# Nanobody design against a cyanobacterial helix-turn-helix motif

The target is a helix-turn-helix motif from Cyanobacteriota.

Target sequence: MTLTLNKENYLRLLKETKIIPKIIETEEEYREYLAVTENLMAKKNQRTLEETTLFRLLVRLVEDYEEKFFNLGDWSDLPPHEILQHLVESSGMTENDLQEVISSDGELIGNLLNGQLAISFEQAQKLGTYFKVSPSLFCPS

Starting nanobody, numbered sequentially rather than by an antibody scheme: EVQLVESGGGVVQPGGSLRLSCVASRIALSLLVIAWYRQTPGNQRDWLATIRTLGRTKYADSVKGRFTVSRDNAKNTVYLQMNSLRPEDTALYYCRDARYGYWGQGTLVTVSS

Predicted complex (target, then binder):
């Protein structure tokens, strides 16, 4: 098959769907990209080449966000500090950013990340609010 | 807040089949990633399978090939089809939303002769 993507049609599609091709970084972006992806998925074999191309890209972007921020089952055996490490890495945060969420005490932050100090209930609430996940991931009752 | 209700549990003979349902409310299932777990007496909840918003599935090795997860967004329901059941599959089965970790109340499956 020698079909060639029509650049002008693809750019028009991006404009119509209001998609800016980028890694999804927010829950609002996630919901928007998911909605567009579902609309394209519903077209099945009626998609143009441009629509199929965008659909395949959006599937990857949506699934990347889910992999980074949802507990798909991968986290069920991880201790709280490893879950925190994963979320920090996936978000691109520094320890300075984490200090603004929890505590300005850098030694405390380091000890929470390496597991030498347990994450408190209050800290779990702040982290859950920030990362949009259940606090129970950080402080199992 | 997501609400999840499991159903379809019961007593079945070894080698039998059972289909569990997980009905979501307060939010459209099309926005949810759902995972299935089970718990036997004296043990932690073990992850079994996950179905993502766009339909991709993943299975624990212990159930791969025997269990199938599927979704029907029009009915706001995720299914767990369990085939070739064994006595060690006897457990309380739960569904969970993968984003916030809310659980259903569970449905009991007993596999015995």
């Amino acid at each position: 098959m020698t079909l060639t993507l029509n650049k002008e049609n693809y750019l028009r599609l991006l404009k119509e769907t209001k998609i800016i091709p980028k890694i999804i970084e927010t829950e609002e972006e996630y919901r928007e990209y998911l909605a567009v992806t579902e609309n394209l998925m519903a077209k099945k074999n009626q998609r143009t080449l441009e629509e199929t191309t965008l659909f395949r890209l959006l599937v990857r972007l949506v699934e990347d966000y889910e992999e980074k921020f949802f507990n798909l089952g991968d986290w069920s055996d991880l201790p709280p500090h490893e879950i925190l490490q994963h979320l920090v890495e996936s978000s691109g945060m520094t320890e300075n950013d984490l200090q603004e969420v929890i505590s300005s005490d850098g030694e405390l932050i380091g000890n929470l990340l390496n597991g030498q100090l347990a994450i408190s209930f209050e800290q779990a609430q702040k982290l859950g609010t920030y990362f949009k996940v259940s606090p129970s991931l950080f402080c199992p009752s | 807040e997501v609400q999840l209700v499991e159903s379809g549990g019961g007593v079945v003979q070894p080698g039998g089949s059972l289909r569990l349902s997980c009905v979501a409310s307060r939010i459209a299932l099309s926005l949810l990633v759902i995972a299935w777990y089970r718990q036997t007496p004296g043990n932690q909840r073990d992850w079994l399978a996950t179905i993502r918003t766009l339909g991709r599935t993943k299975y624990a090795d212990s159930v791969k090939g025997r269990f199938t997860v599927s979704r029907d967004n029009a009915k706001n329901t995720v299914y767990l089809q369990m085939n070739s059941l064994r006595p060690e599959d006897t457990a309380l089965y739960y569904c969970r939303d993968a984003r916030y970790g809310y659980w259903g109340q569970g449905t009991l499956v007993t596999v015995s002769s």

All structures and binding effects here are computed by a model, not measured.

## Round 1

Q: What does S30H+L31V+A98P do to the starting nanobody, our first reference?

A: It is predicted to diminish binding sharply. In CDR1, H30 gains a hydrogen bond to target E38, but V31 loses leucine's contact with target R31. In CDR3, proline has no backbone NH to donate, and A98's backbone hydrogen bond with target N71 disappears. The nanobody shifts, and its R96 also leaves N71.

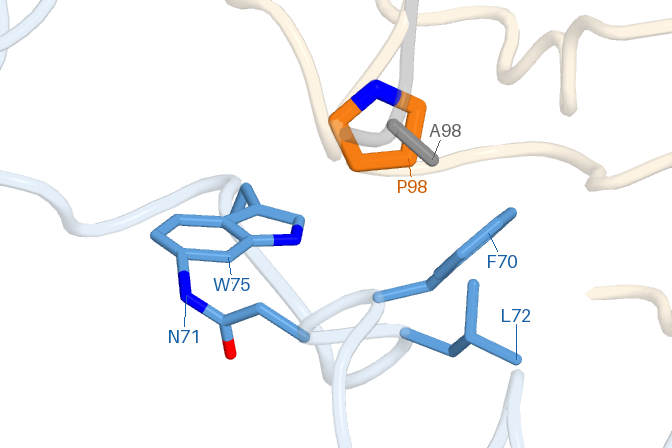
A98P beside target F70, N71, L72 and W75, with the old side chain gray, the new one orange and target residues blue. The close-ups each come from a single predicted structure, whose polar contacts are dashed; the description keeps to bonds found in a majority of the models.

## Round 2

Q: How does L31H+Y100F fare?

A: It comes out far behind in the prediction. Without tyrosine's hydroxyl, CDR3 residue F100 cannot hydrogen-bond to target E27, and it also leaves target K132. H31 gives up target R31 and only grazes the surface. The nanobody repositions, breaking its K58 salt bridge to target D74.

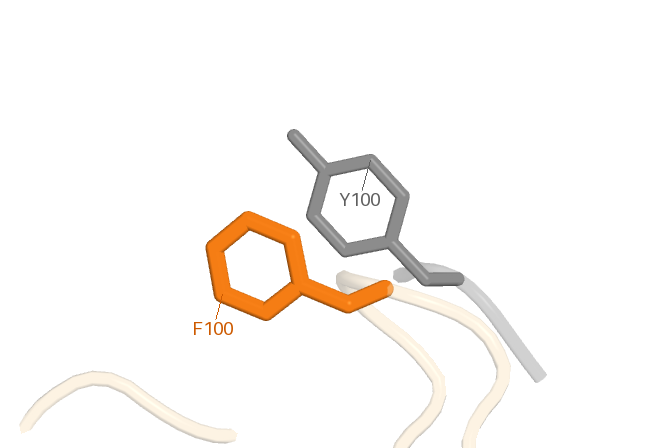
Y100F, with no target residue near enough to draw.

## Round 3

Q: What follows from R52Y+T53I in CDR2?

A: Predicted binding is greatly reduced. Y52 can hydrogen-bond to target E67 but cannot replace arginine's salt bridges to E66 and E67. I53 lacks the hydroxyl that bonded to E66 and lies against target V59 and E63 instead, in a different binding arrangement.

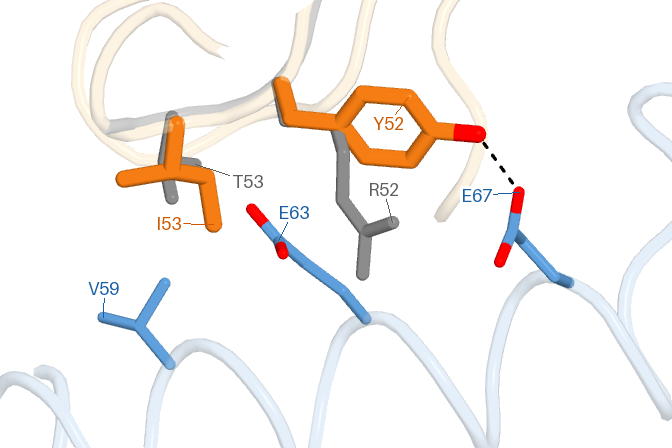
R52Y+T53I with target V59, E63 and E67.

## Round 4

Q: What about three larger aromatics, V33F+A98Y+Y100W?

A: The variant is much less likely to bind, by the model. F33 in CDR1 and Y98 both add contact with target L72, and Y98 keeps the backbone bond to N71. However, W100 holds neither target E27 nor K132, and the nanobody's T50 loses its bond to the L72 backbone. The added bulk may push the nanobody out of place.

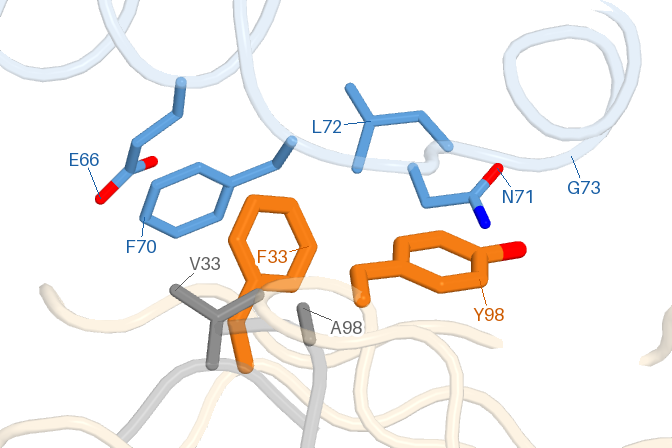
A98Y and V33F with target E66, F70, N71, L72 and G73.

## Round 5

Q: How does S30N+T50M+R52V compare with the reference?

A: It is computed to be strongly unfavorable. The model cannot place this variant reliably, so its contacts are unknown. The changes remove the T50 hydroxyl that bonds to target L72 and the R52 charge that pairs with target E66 and E67, while S30 had little contact to lose.

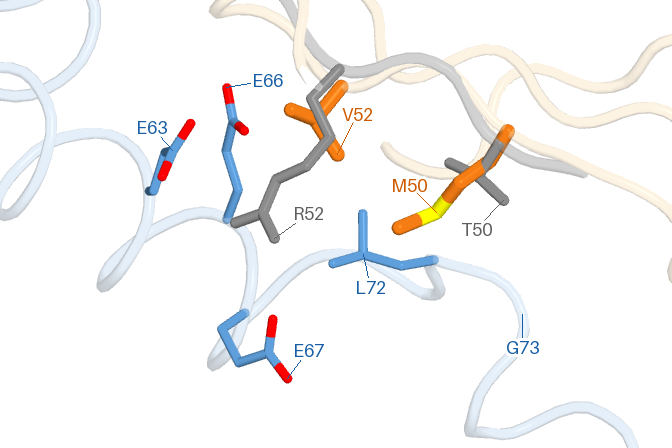
R52V and T50M laid onto the reference pose, near target E63, E66, E67, L72 and G73.

## Round 6

Q: What is the effect of L31N+R52M+T53A?

A: Predicted binding is heavily reduced. M52 rests against target E66 and E67 without pairing with their charges. A53 still reaches E66 through its backbone, but N31 loses target R31. As the nanobody moves, the backbone bond between its A98 and target N71 breaks too.

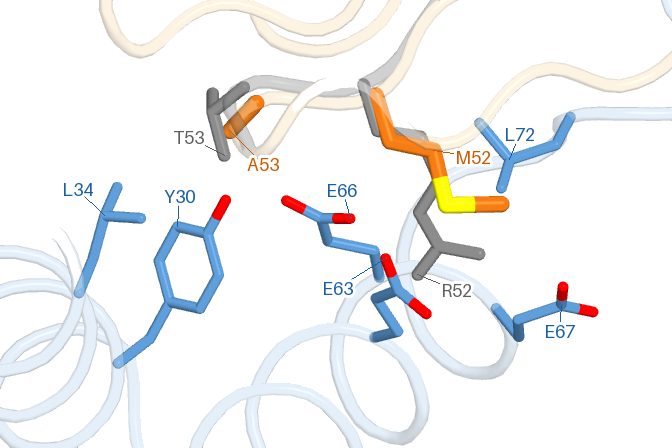
R52M and T53A with target Y30, L34, E63, E66, E67 and L72.

## Round 7

Q: Where does L31T+R52L+A98N land?

A: Far behind the reference in the prediction. L52 stays against target E63, E66 and E67, minus the salt bridges. T31 loses target R31, and N98 loses the backbone bond to target N71. CDR2 also slips off target L34, so no single loss can be blamed.

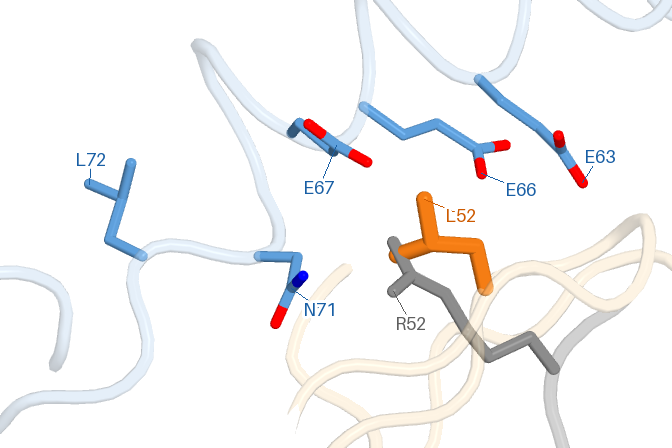
R52L with target E63, E66, E67, N71 and L72.

## Round 8

Q: What happens with V33A+K58I?

A: Predicted binding is essentially unchanged, and the reference stays. The smaller A33 lets go of target E66 but keeps F70. In CDR2, I58 forfeits lysine's salt bridge to target D74, suggesting that this charge pair is dispensable here.

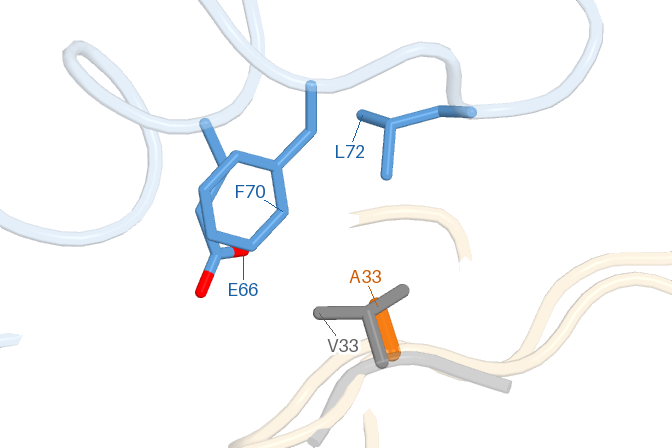
V33A with target E66, F70 and L72.

## Round 9

Q: How does the model judge T50I+T53S+R99Y?

A: The combination is predicted to boost binding and becomes the reference. I50 trades a hydrogen bond for purely nonpolar contact with target L72, a natural partner for isoleucine. S53 keeps target L34 and E66 and adds a hydrogen bond to Y30. In CDR3, Y99 replaces the salt bridge to target E27 with a hydrogen bond and stays on F70, though arginine's bonds to the target backbone go. The nanobody also resettles, and no change can be credited alone.

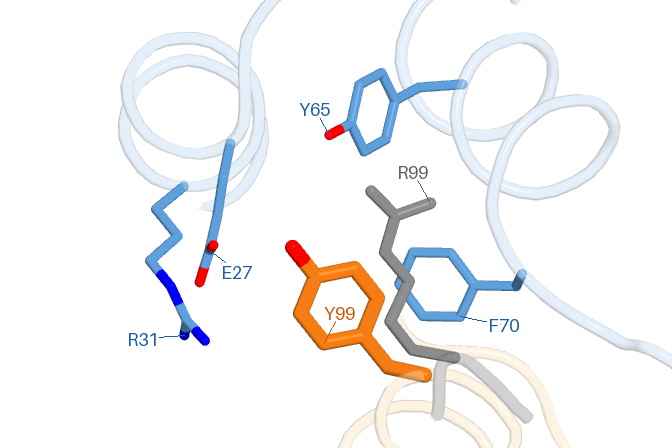
R99Y with target E27, R31, Y65 and F70.

## Round 10

Q: What does R56Y+R96Q+Y99I do to this new reference?

A: It makes the nanobody far less likely to bind, by the model, which finds no dependable placement for it. Y56 in CDR2 cannot form arginine's salt bridge to target E63, and I99 cannot hydrogen-bond to target E27. Q96 replaces the CDR3 arginine that held target N71. Removing two positive charges facing an acidic target plausibly contributes.

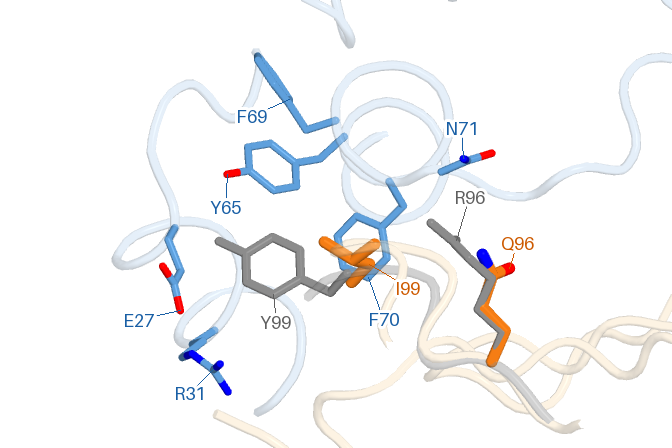
Y99I and R96Q laid onto the reference pose, near target E27, R31, Y65, F69, F70 and N71.

## Round 11

Q: What comes of R52L+Y99R?

A: The pair comes out ahead in the prediction, and both changes are carried forward. L52 sheds arginine's salt bridges and touches only target E63. R99 regains the salt bridge to target E27 and lies against Y30 and F70, despite the like charge of target R31 nearby. Framework residues N43, Q44 and R45 gain hydrogen bonds to target F131, W75 and S90, respectively, which may explain the gain. R52L also featured in round 7, so its effect seems to depend on its companions.

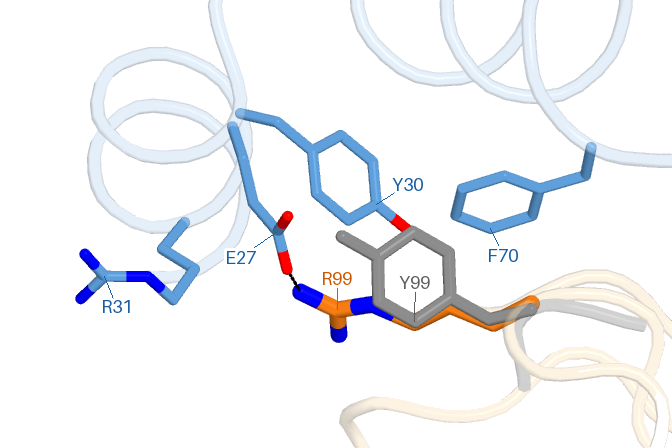
Y99R with target E27, Y30, R31 and F70.

## Round 12

Q: How does V33I+I50T+L52R perform?

A: Predicted binding is steeply reduced. Locally it looks attractive: I33 adds target L72, T50 bonds to the L72 backbone, and R52 recovers its salt bridges to target E66 and E67. Elsewhere, the nanobody's Q44, W47 and K58 lose their bonds to target W75, L72 and E67, respectively. Those losses may outweigh the restored contacts.

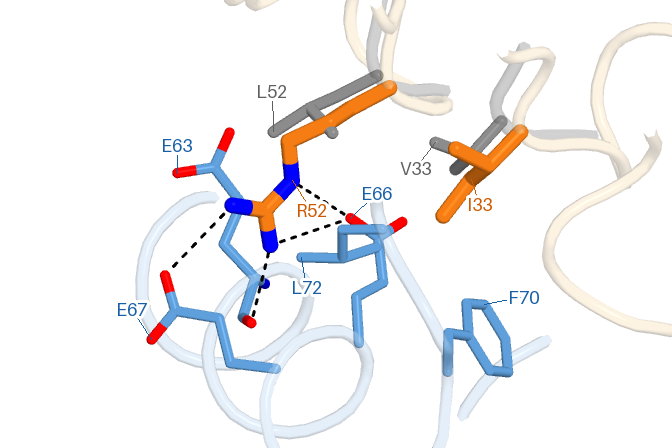
L52R and V33I with target E63, E66, E67, F70 and L72.

## Round 13

Q: What is the result of L31M+I50V+G101A?

A: It is computed to be highly unfavorable. The shorter V50 scarcely reaches target L72, M31 finds no lasting partner, and A101 in CDR3 only brushes target E82, as glycine did. The nanobody shifts and loses the N43 and Q44 framework bonds. Weaker contact with L72 is one possible cause.

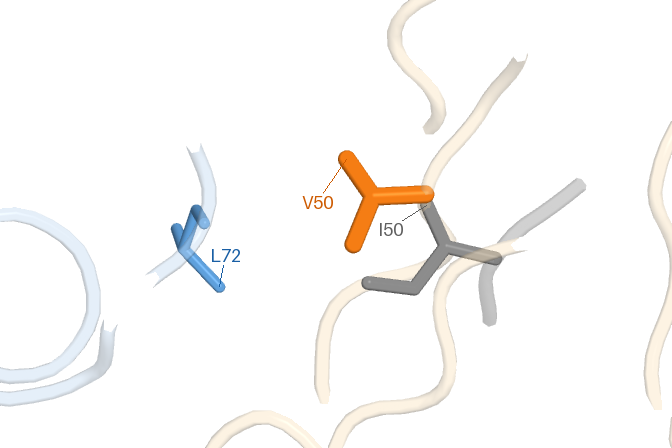
I50V beside target L72.

## Round 14

Q: And L52H+A98I+G101D?

A: These changes are predicted to diminish binding severely. H52 hydrogen-bonds to target E66, and D101 meets target W75. However, I98 moves to target F69 and F70, abandoning L72 and the backbone bond with N71. Framework Y37 and N43 also lose their bonds to the target backbone.

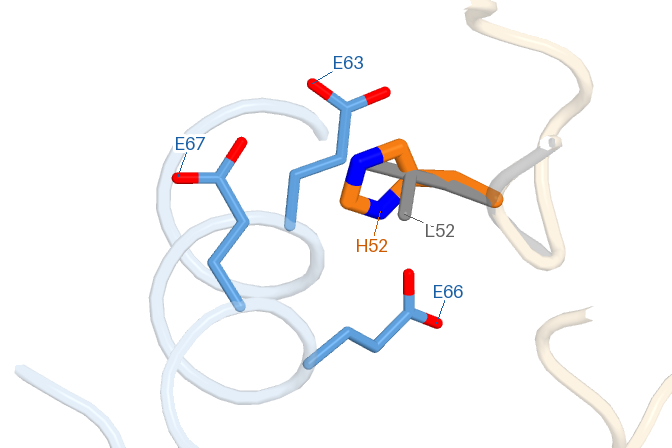
L52H with target E63, E66 and E67.

## Round 15

Q: What does L31T+S53T bring?

A: The pair comes out behind in the prediction and is not kept. T53 preserves the hydrogen bond to target E66, but with its extra methyl it lies against E66 rather than L34. T31 loses leucine's faint contact with L34. Both changes loosen contact with this target leucine, which may account for the decline.

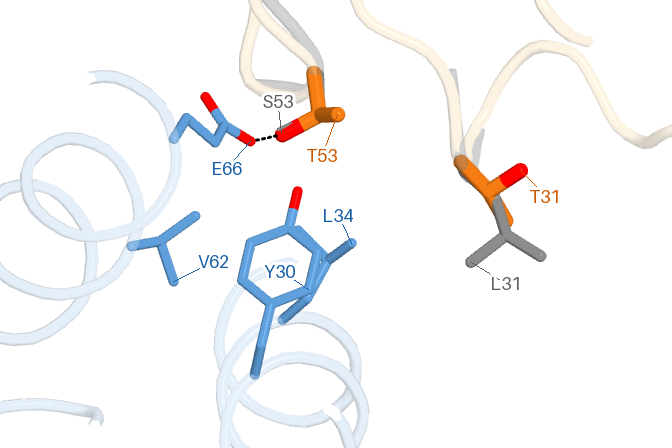
S53T and L31T with target Y30, L34, V62 and E66.

## The best design and what the target wants

The best design comes from round 11. It carries T50I+R52L+T53S, with position 99 back to arginine, and has a confidently modelled interface and improved predicted binding over the start.

Final sequence: EVQLVESGGGVVQPGGSLRLSCVASRIALSLLVIAWYRQTPGNQRDWLAIILSLGRTKYADSVKGRFTVSRDNAKNTVYLQMNSLRPEDTALYYCRDARYGYWGQGTLVTVSS

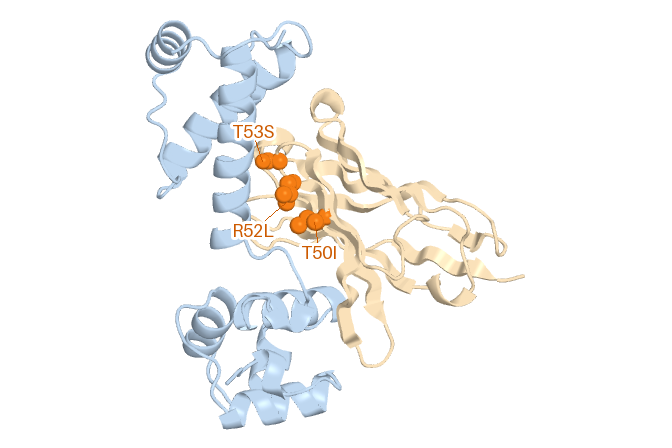
The final complex, with the target pale blue, the nanobody pale orange and side chains that differ from the start as orange spheres.

In CDR2, the predictions favor isoleucine at 50 against target L72, leucine at 52 beside E63, and a small hydroxyl side chain at 53 for L34 and E66. These arose in combinations, so their separate contributions are uncertain. The nanobody's L54, never varied, covers the target's largely nonpolar patch of L34, T37, V59 and V62.

The favored design also meets the target's acids with positive charges: its R56 pairs with E63, K58 with E67, R96 with E82, and R99 with E27. Tyrosine also serves at 99, suggesting a need for a long side chain that can bond to E27 while covering F70. The target's N71–G73 loop offers backbone hydrogen bonds to the nanobody's A98, R96, W47 and Y37, while framework residues 43–45 and W103 extend the interface around target W75 and H86.

The predictions favor keeping A98 small and leaving L31 and Y100 alone. Every variant replacing one of them falls behind, though always alongside other changes, and the final contacts do not explain L31 or Y100. Avoid stripping several charged or polar contacts at once, and avoid adding bulk or salt bridges at the expense of bonds to the target's loop or those made by the framework.